# Designing a minibinder for an Actinoplanes utahensis carrier domain-containing protein

Target sequence: MGMGEAQPTEEAVLAMWAGILPHSPGPGVDFFDAGGQSLHLVQFLQQVYQRYRVDLEVTELFAEEFTARRAAAVIARAMEADAEVDDLADRLADLPEEEVMALLSDQTVEG

Starting binder: SKAERAMEDLLLALLELAENGDDEEAAELFRRYSGQFRRFIEESDEDNEPLARALREAERKFEENNA

All structures and effects here are computed predictions, not measurements.

## K2R/L10Y

Binder K2 grazes target F62, and L10 packs against target L41 and L45. Would K2R/L10Y be a stronger or a weaker candidate?

Prediction: Weaker, it seems. R2 hydrogen-bonds to the backbone of target A63 and Y10 adds target V42, but binder R32 loses its hydrogen bond to target Y49. Tyrosine may be too bulky for this nonpolar patch.

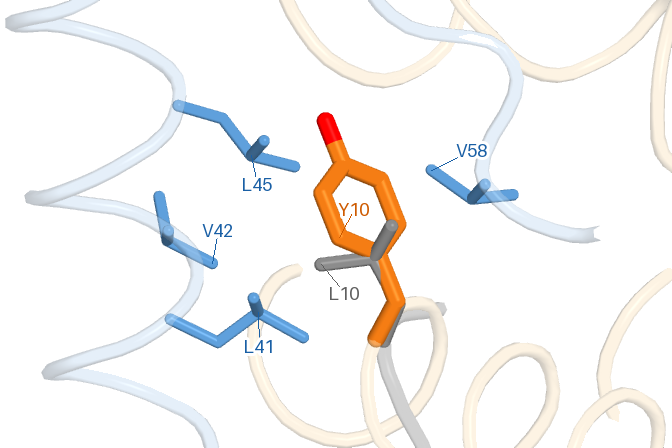
L10Y beside target L41, V42, L45 and V58, with the old side chain gray, the new one orange and target residues blue. The close-ups each come from a single predicted structure, whose polar contacts are dashed; the text goes by what most predictions agree on, which may be fewer bonds.

## A6N/L29K

Binder A6 touches target F62, while L29 rests on target V42 and L45. Does A6N/L29K raise, lower or preserve binding?

Prediction: It lowers it. N6 adds target F32, but K29 leaves both nonpolar partners for target Q46. Polar side chains may suit these oily surfaces poorly.

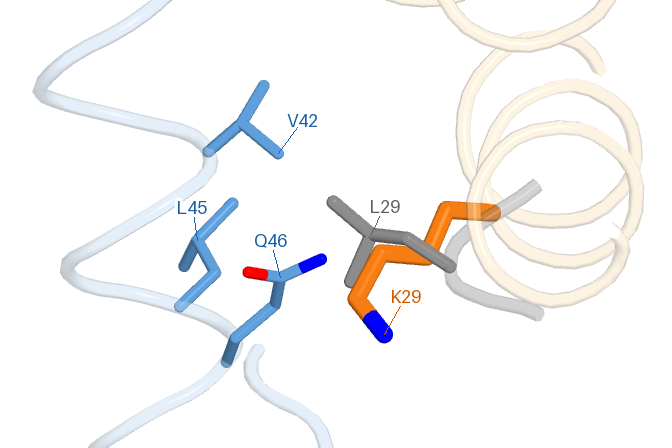
L29K beside target V42, L45 and Q46.

## L14A/Q36E

Binder L14 covers target V42. Q36 hydrogen-bonds to the target backbone at L56 and V58 and touches E57. How does L14A/Q36E compare with the baseline in affinity?

Prediction: It falls far short, with no reliable binding arrangement. Alanine covers less surface, and glutamate cannot donate hydrogen bonds as glutamine does; either could matter.

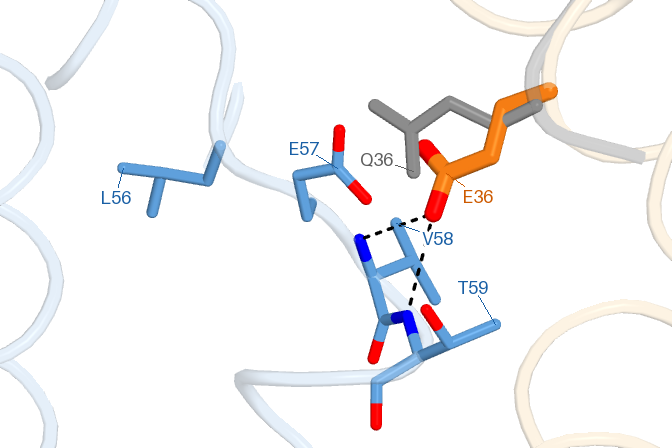
Q36E beside target L56, E57, V58 and T59.

## A3M/G21Q

Binder A3 touches target T59, and G21 has no lasting target contact. Could A3M/G21Q cost the binder some grip?

Prediction: No, the grip tightens, and this mutant becomes the baseline. M3 reaches target F62 as well as T59, while binder M7 joins it on F62 and F37 meets target V58. Covering the aromatic ring plausibly helps. Q21 stays off the interface but could steady its helix, so the credit is uncertain.

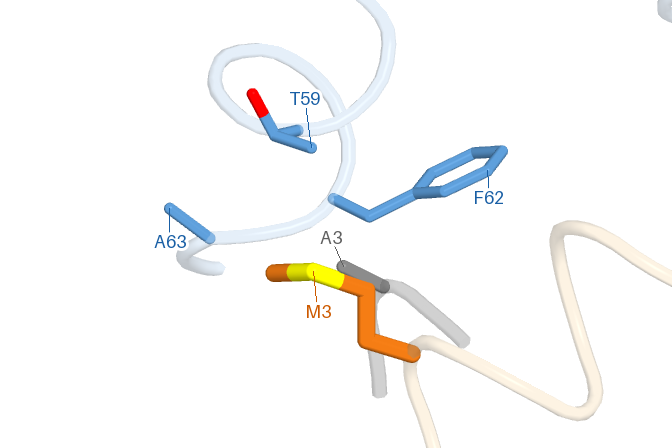
A3M beside target T59, F62 and A63.

## L10Y/A13Q

Binder L10 lies against target L41 and L45, and A13 against target S38. Does L10Y/A13Q reduce the binder's hold?

Prediction: Yes, greatly, and no dependable complex emerges. Tyrosine at binder position 10 again accompanies a loss, which suggests crowding, though glutamine may contribute.

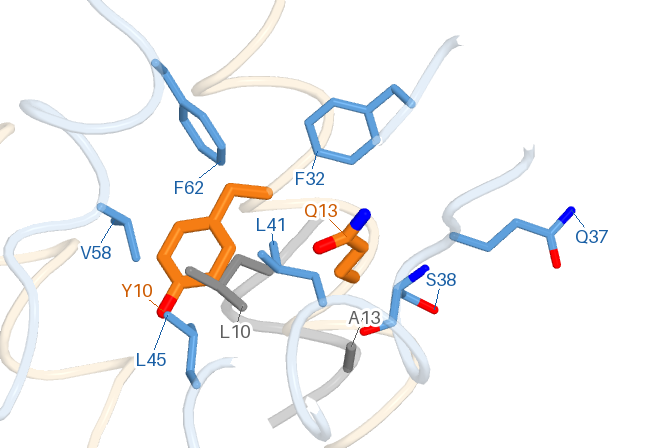
L10Y/A13Q near target S38, L41, L45 and F62.

## L10W/L14K

Binder L10 and L14 together cover target L41, L45 and V42. Is L10W/L14K a stronger or a weaker candidate?

Prediction: Much weaker, with its placement uncertain. A large ring and a positive charge probably fit badly where two leucines met nonpolar side chains.

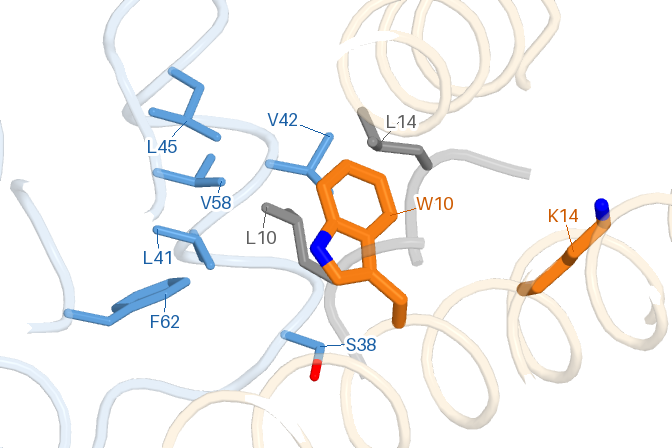
L10W/L14K near target L41, V42 and L45.

## L10Y/Y33F

Binder L10 contacts target L41 and L45. Y33 touches target L45, D55 and V58 and hydrogen-bonds to the L56 backbone. Will L10Y/Y33F raise, lower or preserve binding?

Prediction: It lowers it sharply, leaving no trustworthy arrangement. Phenylalanine lacks the hydroxyl for that hydrogen bond, but L10Y is already suspect.

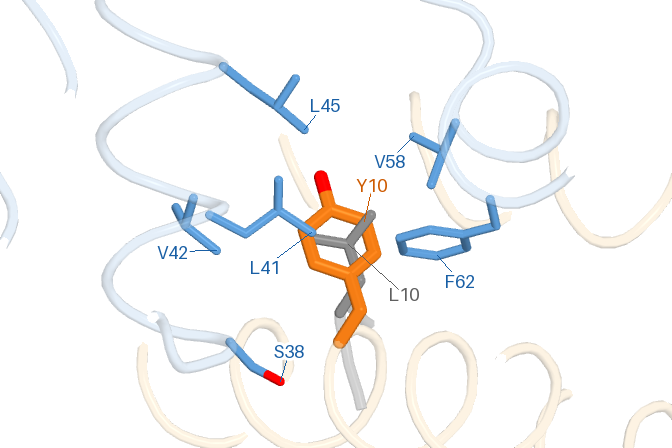
L10Y near target L41, V42, L45 and V58.

## A13Y/Q36N

Binder A13 sits against target S38, and Q36 bonds to the target backbone at L56 and V58. How does the affinity of A13Y/Q36N compare with the baseline's?

Prediction: It falls well below, and the binder finds no convincing position. Asparagine keeps the amide but may be too short to reach, while tyrosine may crowd target S38.

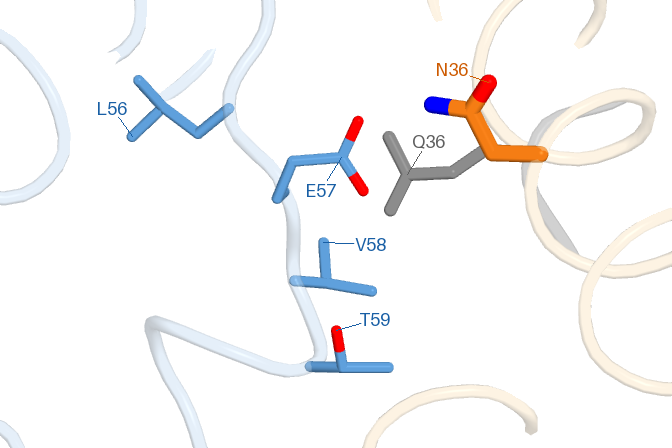
Q36N, laid onto the earlier design's pose, beside target L56, E57, V58 and T59.

## A13I/Y33W

Binder A13 meets target S38, while Y33 lies among target L45, D55 and V58 and bonds to the L56 backbone. Could A13I/Y33W loosen the grip?

Prediction: Yes, severely, with no credible docking. Both mutations add bulk, and tryptophan probably cannot reproduce tyrosine's hydrogen-bond geometry.

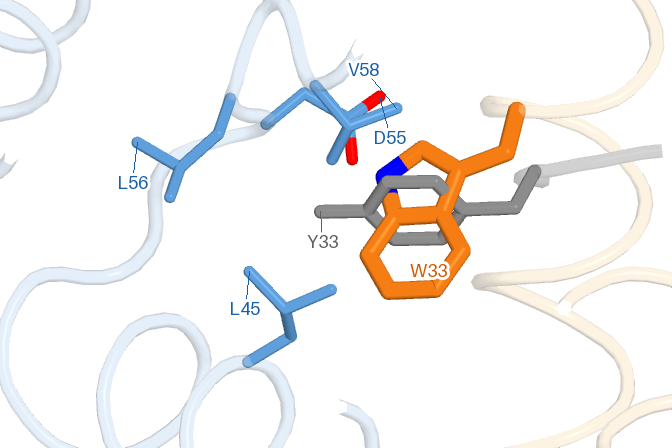
Y33W beside target L45, D55, L56 and V58.

## L10I/Q36E

Binder L10 touches target L41 and L45, and Q36 lies by target E57, bonding to the backbone on either side. Does L10I/Q36E weaken the hold?

Prediction: Yes, the hold is much reduced. I10 trades target L45 for V58. E36 bonds to the target backbone at V58 and T59, losing L56, and brings its negative charge close to E57. Repulsion is a likely contributor.

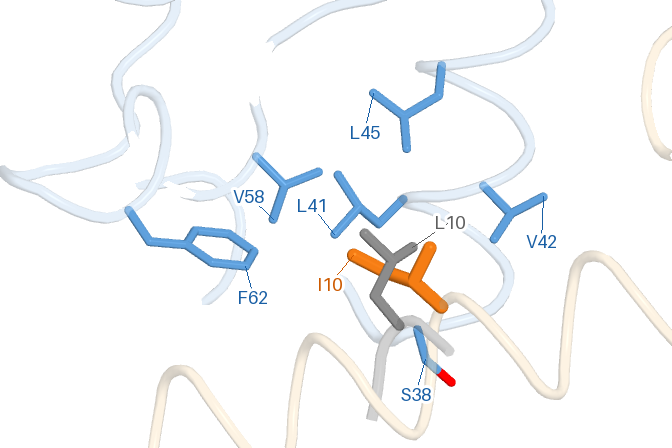
L10I near target L41, L45, V58 and F62.

## A6M/R32K

Binder A6 touches target F62. R32 rests on target Y49 and forms a salt bridge with D55. Would A6M/R32K make a stronger or a weaker candidate?

Prediction: Weaker, apparently. M6 adds target F32, and K32 keeps the salt bridge but loses Y49. Arginine's broad, flat tip may offer packing that charge alone cannot replace.

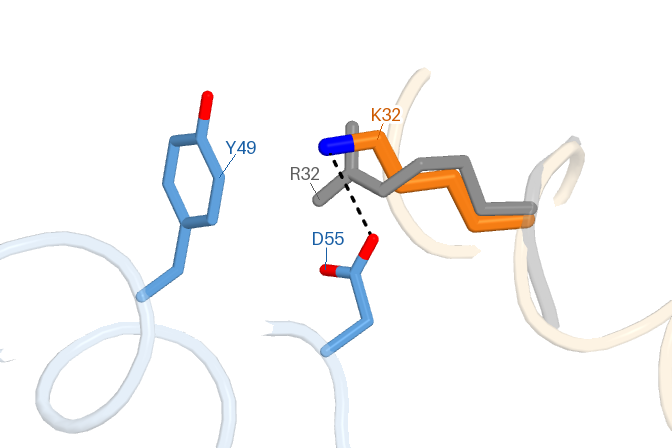
R32K beside target Y49 and D55.

## M7L/D9S

Binder M7 packs against target V58 and F62, while D9 only brushes target S38. Does M7L/D9S raise, lower or preserve binding?

Prediction: It lowers it. L7 adds target T59, S9 remains marginal, and binder R39 gains a salt bridge to target E57, although binder F37 leaves target V58. These mixed changes offer no clear explanation.

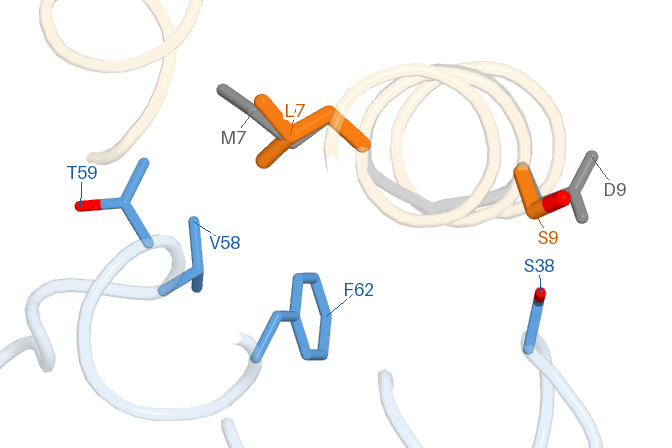
M7L/D9S near target S38, V58, T59 and F62.

## A13E/L17K

Binder A13 contacts target S38, and L17 now contacts target V42. Where does A13E/L17K stand against the baseline in affinity?

Prediction: It matches closely, and the baseline stays. E13 spreads across target S38, L39 and V42, and K17 keeps V42. These positions seem to tolerate long, charged side chains, perhaps because the tips can reach water or pair with each other.

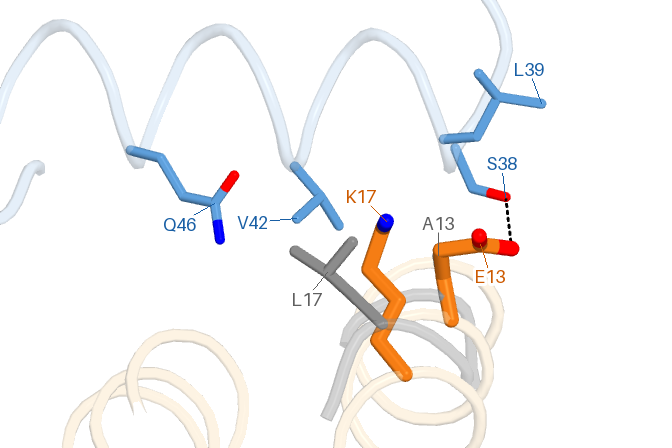
A13E/L17K near target S38, L39, V42 and Q46.

## L14Y/F40N

Binder L14 packs against target V42, and F40 against target T59. Could L14Y/F40N cost some grip?

Prediction: Yes, a great deal. Y14 and N40 keep the same partners, so the contacts do not explain the loss. Tyrosine may fit less snugly, or asparagine may bury too little surface.

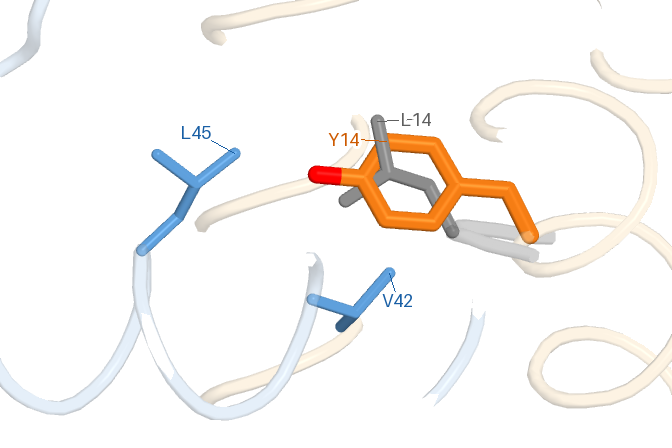
L14Y beside target V42 and L45.

## Q36D/F40Q

Binder Q36 bonds to the target backbone at L56 and V58, and F40 covers target T59. Is the hold reduced by Q36D/F40Q?

Prediction: Yes, drastically, and no reliable complex appears. Aspartate would put a short, acidic side chain near target E57, while glutamine gives up an aromatic surface.

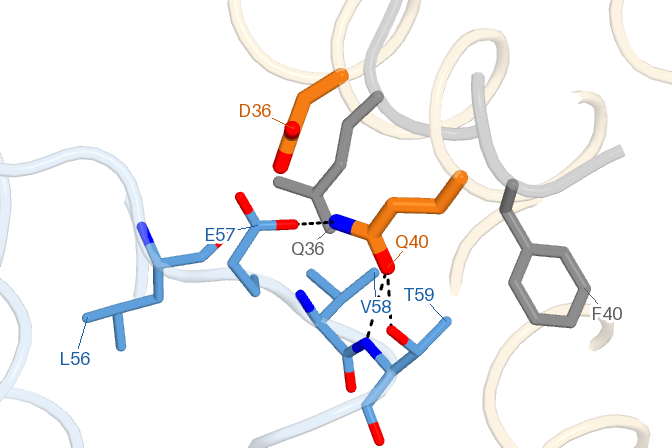
Q36D/F40Q near target L56, E57, V58 and T59.

## L29M/R32E

Binder L29 now touches target Q46, while R32 contacts target Y49 and pairs with D55. Is L29M/R32E the stronger candidate or the weaker?

Prediction: The weaker, it seems. M29 adds target V42 and L45, but E32 faces target D55 with a like charge, and binder Y33 loses its bond to the target backbone. The charge reversal probably outweighs the extra packing.

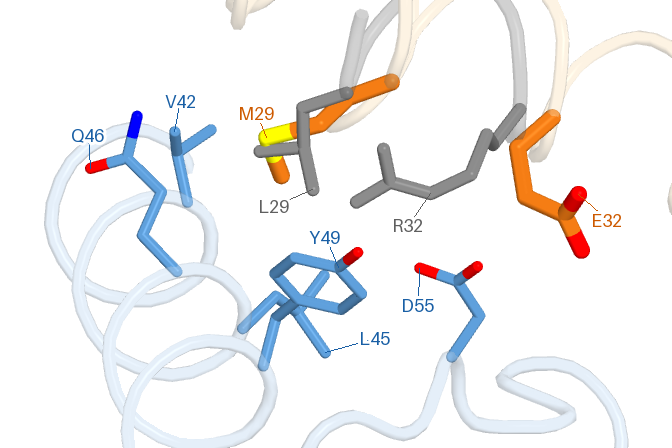
L29M/R32E near target V42, L45, Q46, Y49 and D55.

## D9S/L14R

Binder D9 skims target S38, and L14 sits on target V42. Will D9S/L14R raise, lower or preserve binding?

Prediction: It lowers it steeply, with no dependable placement. Alanine, lysine, tyrosine and now arginine at binder position 14 all accompany large losses, suggesting that both leucine's size and its nonpolar character matter.

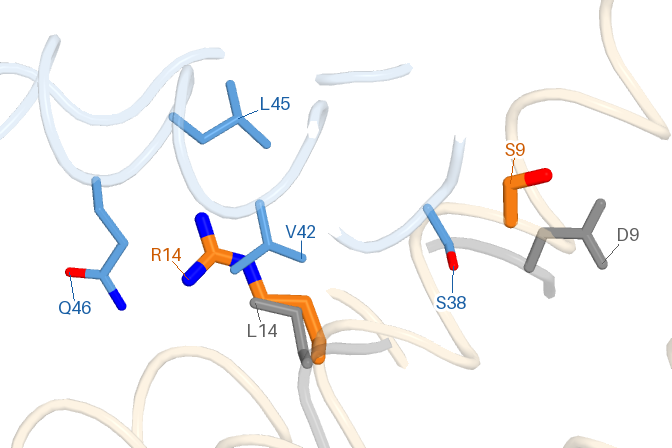
D9S/L14R near target S38, V42, L45 and Q46.

## A6M/L17Y

Binder A6 touches target F62, and L17 touches target V42. How does A6M/L17Y compare with the baseline in affinity?

Prediction: It outperforms the baseline and replaces it. M6 stays on target F62, now joined by binder L10. Y17 spans target L39, V42 and Q46, and binder E25 hydrogen-bonds to target Q50. Broader coverage probably helps, though neither mutation is tried alone. The gain also hints that R32K caused the loss in A6M/R32K.

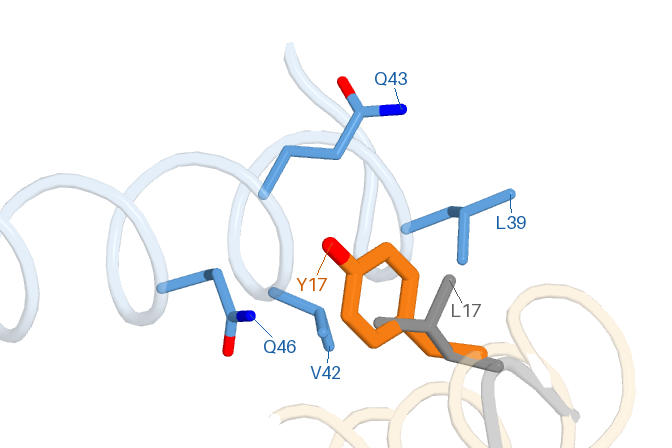
L17Y beside target L39, V42, Q43 and Q46.

## What the target asks of a binder

The best design carries A3M/A6M/L17Y/G21Q and is predicted to bind far better than the start, with a confidently modelled interface.

Final binder: SKMERMMEDLLLALLEYAENQDDEEAAELFRRYSGQFRRFIEESDEDNEPLARALREAERKFEENNA

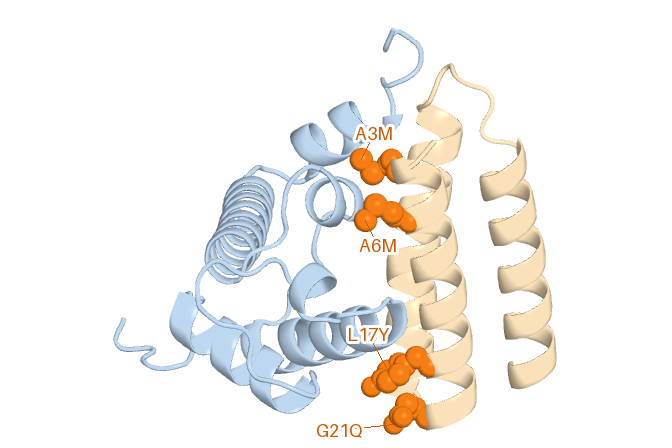
The final complex, with the target pale blue, the binder pale orange and side chains changed from the start as orange spheres.

Because every mutant changes two positions, lessons about single residues remain inferences. On the binder's first helix, the predictions favor leucines at 10 and 14 against target L41, V42 and L45. Flanking them, they favor methionines at 3, 6 and 7 around target F62, and tyrosine at 17 across target L39, V42 and Q46.

On the second helix, they favor nonpolar packing from L29, F37 and F40 against target L45, V58 and T59, together with well-placed polar groups: R32 for target Y49 and D55, and Y33 and Q36 for the target backbone at L56 and V58.

The predictions argue against large rings at binder position 10, replacing L14, giving up the hydrogen bonds of Y33 and Q36, and placing acids at 32 or 36, where target D55 and E57 are likely to repel them.